# Mutating an antibody Fv against a Dehalococcoidia protein

The target is the DNA polymerase beta-like N-terminal domain-containing protein from a Dehalococcoidia bacterium.

Target sequence: MVSNKEIAELFDSMASLLEIKGDSIFKIRAYRRAARIIEQLPTPLEQAIKDGVNLMSIPGIGKAISNKIEEMVSTGKVATYERLKGELSPRNL

Starting Fv, numbered sequentially along each chain: VH: QVQLQQPGAELVKPGASVKMSCKASGYTFTRNRMTWVKQRPGQGLEWIGDIYPKSGDTNYNEKFKSKATLTVDTSSSTAYMQLRSLTSEDSAVYYCARTSTRGFSSGGAMAYWGQGTSVTVSS VL: DIVLTQSPVSLAVSLGQRATISCRASESVRWLMYDALYWYQQKPGQAPKLLIYRASNLASGIPARFSGSGSRTDFTLTIHPVEADDVATYYCQQNGRLPYTFGGGTKLEIK

All structures and effects on binding described here are computed predictions, not laboratory measurements.

## Trial 1: heavy-chain T101S and light-chain R30K

Is the variant with heavy-chain T101S and light-chain R30K predicted to be the better binder?

Prediction: Yes, better than the starting Fv. Heavy-chain position 101, in CDR-H3, makes no lasting target contact as threonine or serine. In CDR-L1, Lys30 keeps the hydrogen bond that Arg30 makes to target Lys85, which uses the antibody's backbone. Nearby, light-chain Trp31 and Met33 lose their packing against target Met72 and Glu6, respectively. These contacts do not explain the gain, and neither mutation can be credited alone. The variant becomes the working design.

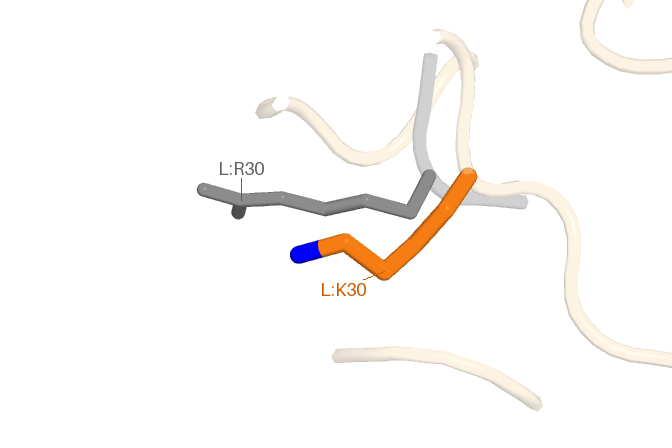
Light-chain R30K, with the old side chain gray and the new one orange; target residues, blue in other close-ups, are too distant to appear. Here and below, any dashes link polar atoms that lie close in one sampled model; a bond that most other predictions lack is treated as absent in the text.

## Trial 2: heavy-chain S105L and light-chain W31L

If heavy-chain S105L and light-chain W31L were made, would binding suffer?

Prediction: Yes, severely. In the working design, Trp31 of CDR-L1 lies against target Lys77, Tyr81 and Glu82 and hydrogen-bonds to that glutamate, while Ser105 of CDR-H3 only grazes target Met1. The variant cannot be placed reliably on the target. Leucine lacks tryptophan's broad ring and its NH donor, making W31L the likelier cause, though S105L may contribute. Neither is kept.

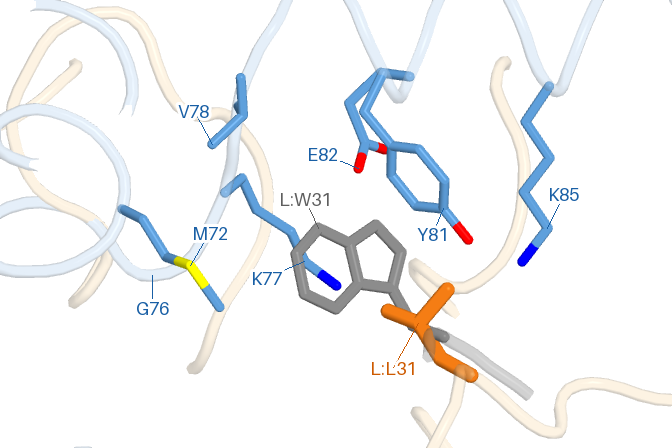
Light-chain W31L, overlaid on the earlier design's pose, among target residues including Lys77, Tyr81 and Glu82.

## Trial 3: heavy-chain S105R

Tighter or looser binding after heavy-chain S105R?

Prediction: Looser. Arginine, like serine, only brushes target Met1. Neighbouring heavy-chain Phe104 even gains a backbone-to-backbone hydrogen bond with target Val73, so the contacts leave the decline unexplained. Serine stays.

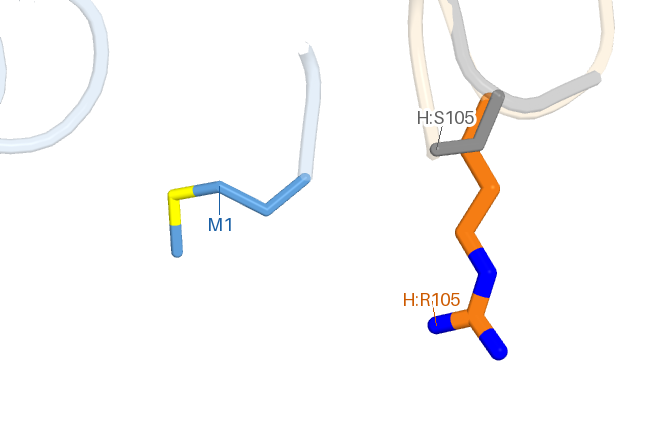
Heavy-chain S105R beside target Met1.

## Trial 4: heavy-chain G107M

Is the heavy-chain G107M variant expected to bind better?

Prediction: No, far worse. Gly107 of CDR-H3 sits just within reach of target Gly76 and Lys77, and with methionine no dependable complex emerges. Glycine fits tight spaces and allows unusual backbone angles, so a long side chain may crowd the target or reshape the loop. The mutation is dropped.

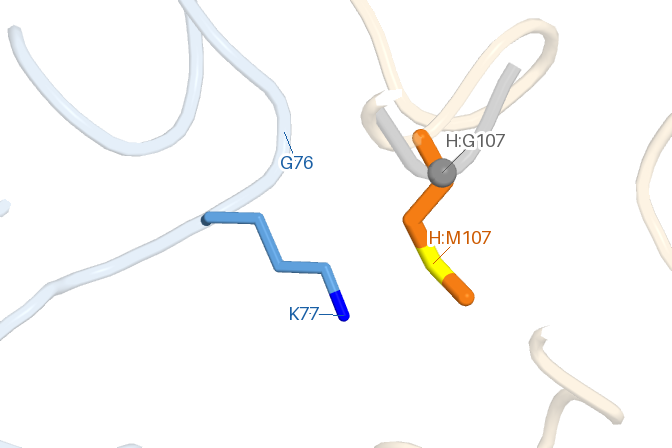
Heavy-chain G107M with target Gly76 and Lys77.

## Trial 5: light-chain N95F

Would binding suffer if light-chain N95F were made?

Prediction: Yes, greatly. Asn95 of CDR-L3 rests against target Lys77 and hydrogen-bonds to it through both backbone and side chain. With phenylalanine, the binding arrangement becomes uncertain. The ring offers no oxygen to accept a bond from lysine, and its bulk probably disturbs this polar site. Asparagine is retained.

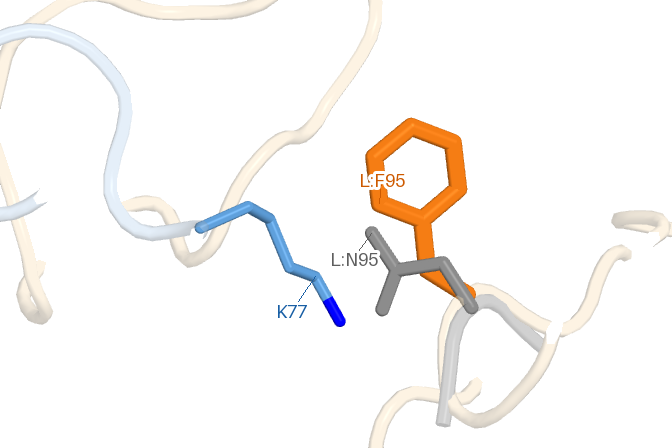
Light-chain N95F next to target Lys77.

## Trial 6: heavy-chain R31K and G107L, light-chain W31V

Tighter or looser after heavy-chain R31K and G107L together with light-chain W31V?

Prediction: Much looser, with no reliable placement on the target. Beforehand, the backbone of heavy-chain Arg31, in CDR-H1, bonds to target Ser74. Heavy-chain Gly107 skims target Gly76 and Lys77, and light-chain Trp31 covers target Lys77, Tyr81 and Glu82. Enlarging the glycine echoes trial 4, and shrinking the tryptophan echoes trial 2. Either could be responsible, but their effects cannot be separated. All three mutations are discarded.

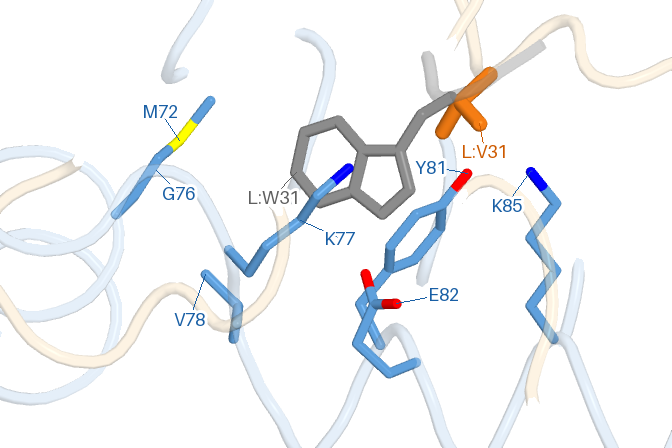
Light-chain W31V, superimposed on the earlier design's pose, with target residues including Met72, Lys77, Tyr81 and Glu82.

## Trial 7: light-chain Y100F

Is the light-chain Y100F variant predicted to be the better binder?

Prediction: No, much worse. Tyr100 of CDR-L3 hydrogen-bonds to target Glu82, and the variant has no trustworthy bound structure. Phenylalanine keeps the ring and removes only the hydroxyl, which suggests that this bond to the carboxylate is an important anchor. Tyrosine stays.

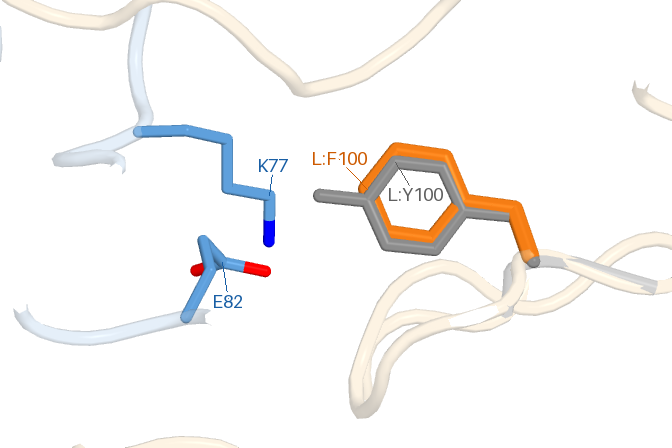
Light-chain Y100F, laid over the earlier design's pose, with target Lys77 and Glu82.

## Trial 8: heavy-chain G103L and light-chain Y100E

If heavy-chain G103L and light-chain Y100E were made, would binding suffer?

Prediction: Yes, badly, and the complex becomes ill defined. Gly103 of CDR-H3 runs lightly along target residues Val73 to Gly76, where leucine may not fit. Light-chain Y100E replaces a hydrogen-bond donor to target Glu82 with a negative charge that would be expected to repel it. Trial 7 suggests that losing the hydroxyl could be enough, so the cost of G103L is unknown. Neither is adopted.

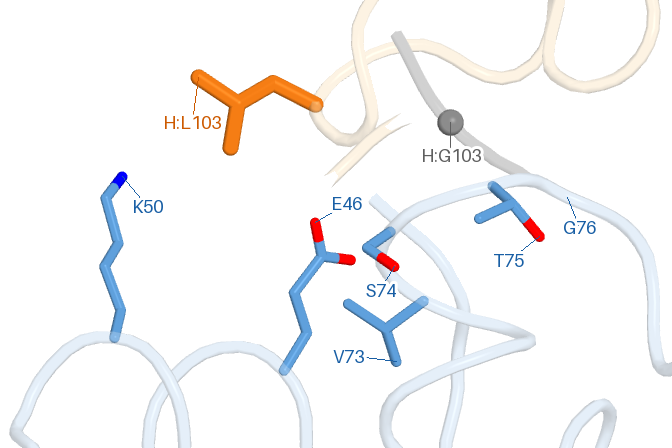
Heavy-chain G103L, overlaid on the earlier design's pose, near target residues including Val73, Ser74, Thr75 and Gly76.

## Trial 9: heavy-chain T58A

Tighter or looser binding after heavy-chain T58A?

Prediction: Tighter. Thr58 of CDR-H2 hydrogen-bonds through its backbone to target Arg83, whereas Ala58 makes only marginal contact in this model. The gains appear elsewhere: heavy-chain Arg33 adds hydrogen bonds to target Thr75 and the backbone of target Lys77, and heavy-chain Phe104 forms its backbone bond with target Val73. Light-chain Leu32 loses contact with target Tyr81. The smaller residue may let the heavy chain settle more favorably. T58A joins the working design.

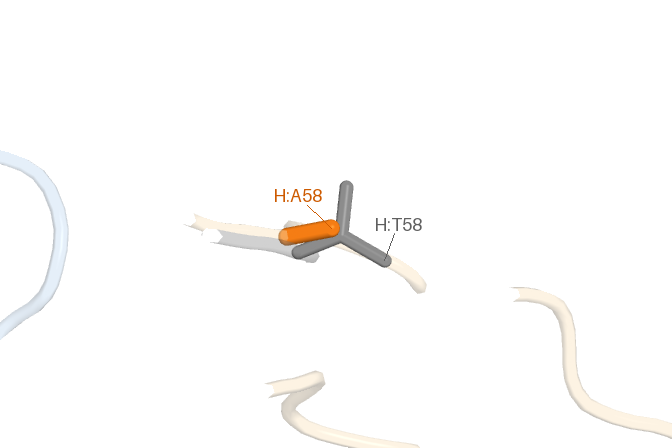
Heavy-chain T58A, with no target residue near enough to draw.

## Trial 10: heavy-chain G103T, light-chain L32F and R97Y

Is a variant combining heavy-chain G103T with light-chain L32F and R97Y expected to bind better?

Prediction: No, far worse, and its position on the target is unresolved. In the working design, Leu32 of CDR-L1 nestles against target Glu9 and Leu10. Arg97 of CDR-L3 leans on target Lys85 and bonds to the target backbone at Lys85 and Leu88. Phenylalanine may be too bulky, tyrosine cannot match arginine's several donors, and threonine may crowd the approach of heavy-chain Gly103 to target Val73 through Gly76. No single cause is isolated, and none of the mutations is kept.

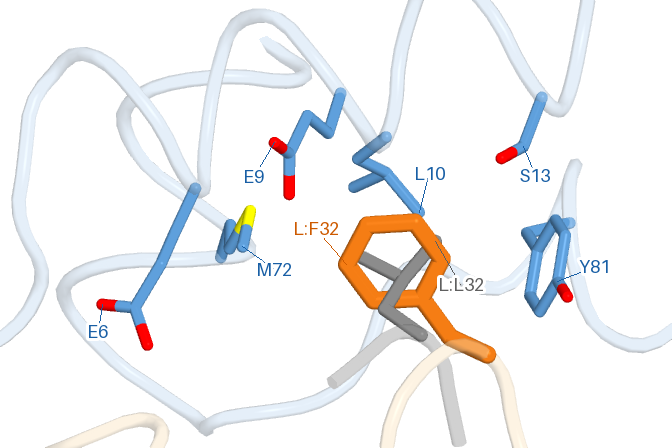
Light-chain L32F among target residues including Glu9, Leu10 and Tyr81.

## Trial 11: heavy-chain Y52I

Would binding suffer with heavy-chain Y52I?

Prediction: Yes, by a wide margin. Tyr52 of CDR-H2 packs against target Glu71 and Thr75, and the isoleucine variant yields no convincing complex. A short, branched side chain probably cannot replace the reach and flat surface of the ring. Tyrosine remains.

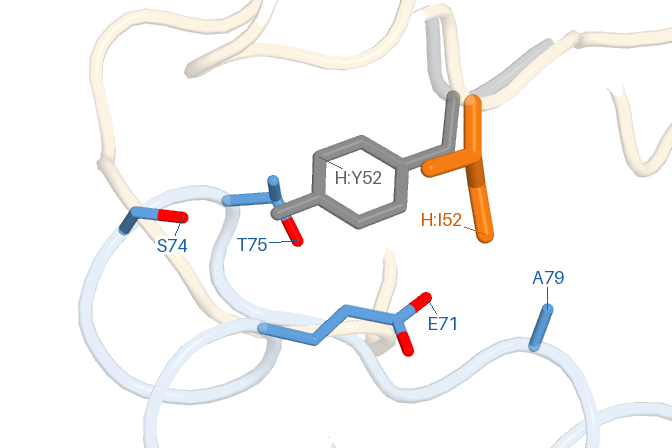
Heavy-chain Y52I, placed on the earlier design's pose, with target Glu71, Ser74, Thr75 and Ala79.

## Trial 12: light-chain M33S

Tighter or looser binding after light-chain M33S?

Prediction: Tighter. Met33 of CDR-L1 lies against target Glu9, while serine only grazes target Glu6. Across the interface, heavy-chain Asp57 now packs against target Ala79, and heavy-chain Asn59 bonds to that alanine's backbone and presses on target Arg83. A small polar residue may suit the acidic patch better than methionine, or may allow CDR-H2 to seat more closely. M33S is carried forward.

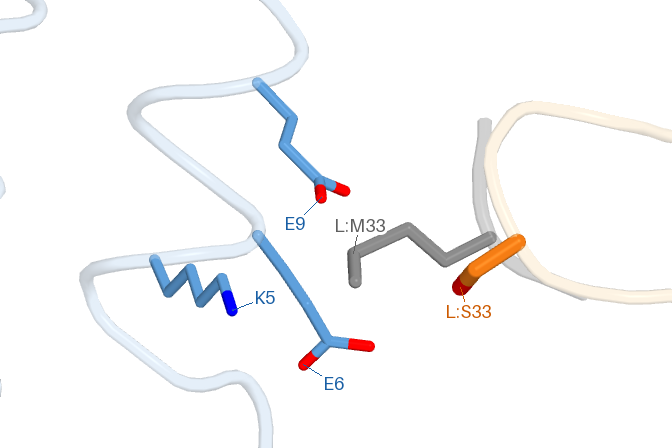
Light-chain M33S with target Lys5, Glu6 and Glu9.

## Trial 13: heavy-chain R31K

Is the variant with heavy-chain R31K alone predicted to be the better binder?

Prediction: No, comparable. The backbone hydrogen bond from Arg31 to target Ser74 gives way to faint contact with target Ser74 and Thr75, while the positive charge is preserved. That bond appears dispensable, which also points toward the other two mutations as the trouble in trial 6. The working design is unchanged.

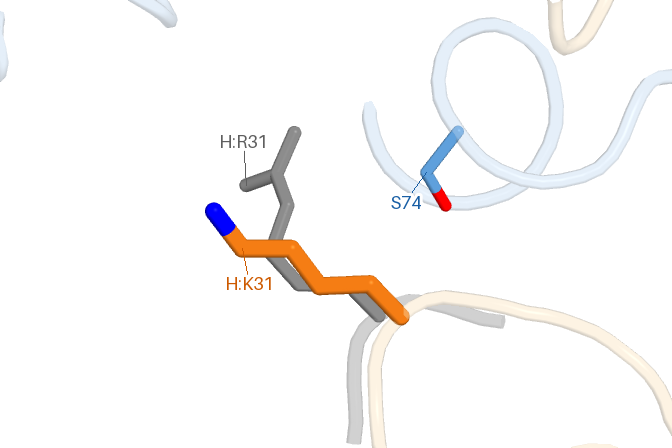
Heavy-chain R31K beside target Ser74.

## Trial 14: heavy-chain R31K, R33S and P53T

If heavy-chain R31K, R33S and P53T were made together, would binding suffer?

Prediction: No, it would improve. Arg33 of CDR-H1 forms a salt bridge with target Glu71 and both packs against and hydrogen-bonds to target Thr75 and Lys77. Ser33 keeps only the packing against target Thr75. Heavy-chain Lys31 trades the backbone bond to target Ser74 for a light touch, and position 53 in CDR-H2 has no stable contact before or after.

Elsewhere, heavy-chain Lys54 gains packing against target Glu70, and heavy-chain Phe104 shifts its packing from target Gly76 to Val73. A close approach of like charges between light-chain Arg97 and target Lys85 disappears. Removing a bulky arginine and a rigid proline may let the loops fit better, but the credit cannot be divided. All three enter the working design.

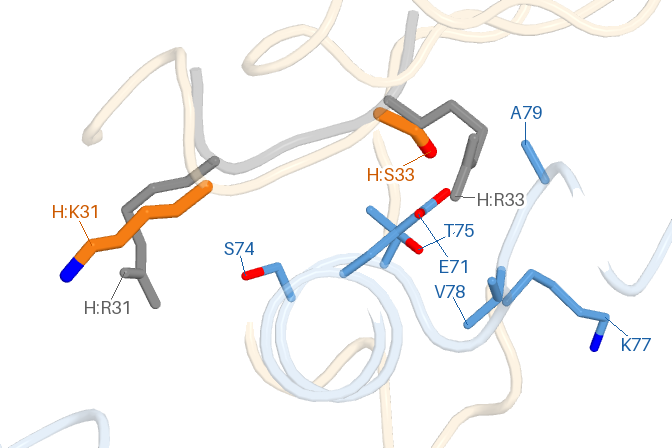
Heavy-chain R33S and R31K with target residues including Glu71, Ser74, Thr75 and Lys77.

## Trial 15: heavy-chain S105K

Tighter or looser binding after heavy-chain S105K?

Prediction: Neither, really. Ser105 of CDR-H3 now brushes target Val2, and lysine finds no consistent partner. Positive charge alone therefore seems a poor explanation for the decline with arginine in trial 3, although the working design has since changed. Serine is retained.

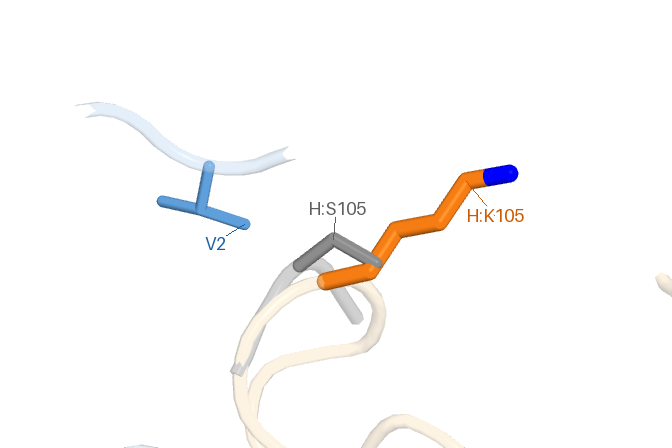
Heavy-chain S105K near target Val2.

## Trial 16: heavy-chain G56A

Is the heavy-chain G56A variant expected to bind better?

Prediction: No, about the same. Neither residue at this CDR-H2 position holds a target contact, so the added methyl group appears to be tolerated without contributing. It is not carried forward.

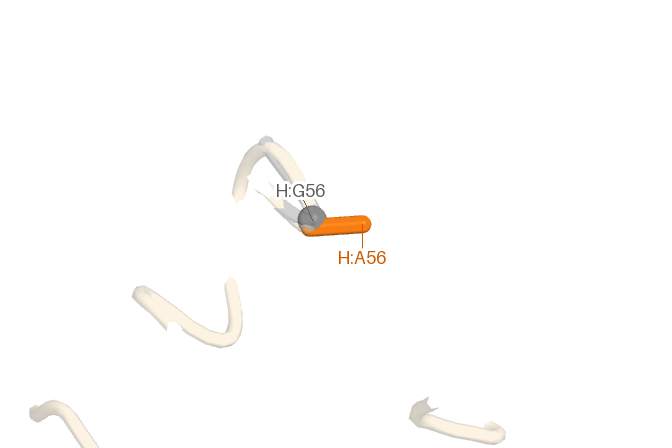
Heavy-chain G56A, with no target residue within drawing distance.

## Trial 17: heavy-chain M34I

If heavy-chain M34I were made, would binding suffer?

Prediction: No, it would hold steady. This CDR-H1 position has no persistent target contact either way. It usually faces the antibody's core, where one hydrophobic residue can plausibly replace another. Methionine stays.

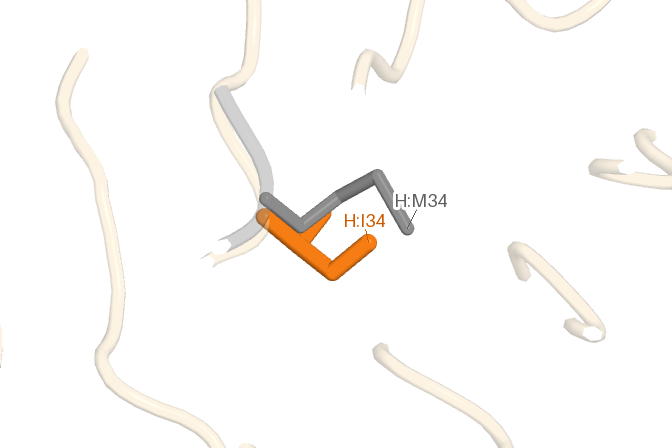
Heavy-chain M34I, with no target residue close enough to show.

## The final design

The best design overall comes from trial 14. It carries heavy-chain R31K, R33S, P53T, T58A and T101S with light-chain R30K and M33S. It is predicted to bind far better than the starting Fv, and its interface is modelled with confidence.

Final sequence: VH: QVQLQQPGAELVKPGASVKMSCKASGYTFTKNSMTWVKQRPGQGLEWIGDIYTKSGDANYNEKFKSKATLTVDTSSSTAYMQLRSLTSEDSAVYYCARTSSRGFSSGGAMAYWGQGTSVTVSS VL: DIVLTQSPVSLAVSLGQRATISCRASESVKWLSYDALYWYQQKPGQAPKLLIYRASNLASGIPARFSGSGSRTDFTLTIHPVEADDVATYYCQQNGRLPYTFGGGTKLEIK

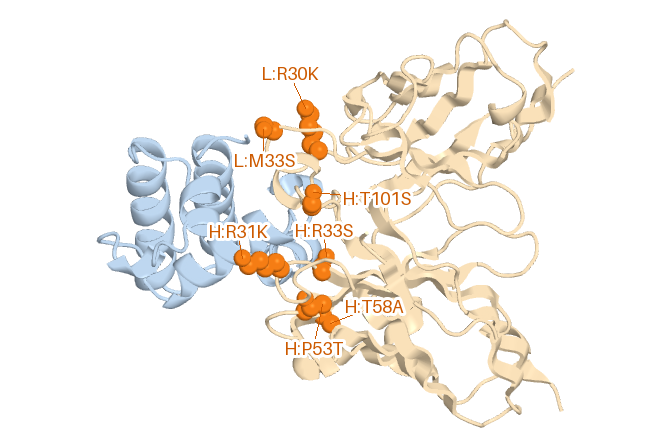
The whole final complex, with the target pale blue, the binder pale orange and side chains that differ from the start as orange spheres.

## What this target wants from a binder

The predictions favor hydrogen-bonding partners for target Lys77 and Glu82. Light-chain Asn95 and Tyr34 serve the lysine, while light-chain Tyr100 and Trp31 serve the glutamate. Single mutations support a small polar side chain at light-chain 95 and a hydroxyl-bearing ring at 100.

They also favor broad packing from heavy-chain Tyr52 and Phe104 and light-chain Trp31, Leu32 and Leu98, though only Tyr52 is tested alone. Around these, the final model pairs heavy-chain Lys54 with target Glu70, heavy-chain Asp57 with target Arg83, and light-chain Arg54 with target Glu6. Heavy-chain Asn59 and the backbone of Ala58 also bond to target Arg83, and light-chain Arg97 holds the target backbone at Lys85 and Leu88.

Small side chains are favored at heavy-chain 58 and light-chain 33, and glycine at heavy-chain 107. The predictions argue against removing the polar groups that meet target Lys77 and Glu82, swapping interface rings for smaller aliphatic side chains, placing arginine at heavy-chain 105, and adding bulk at heavy-chain 107 or, less certainly, 103.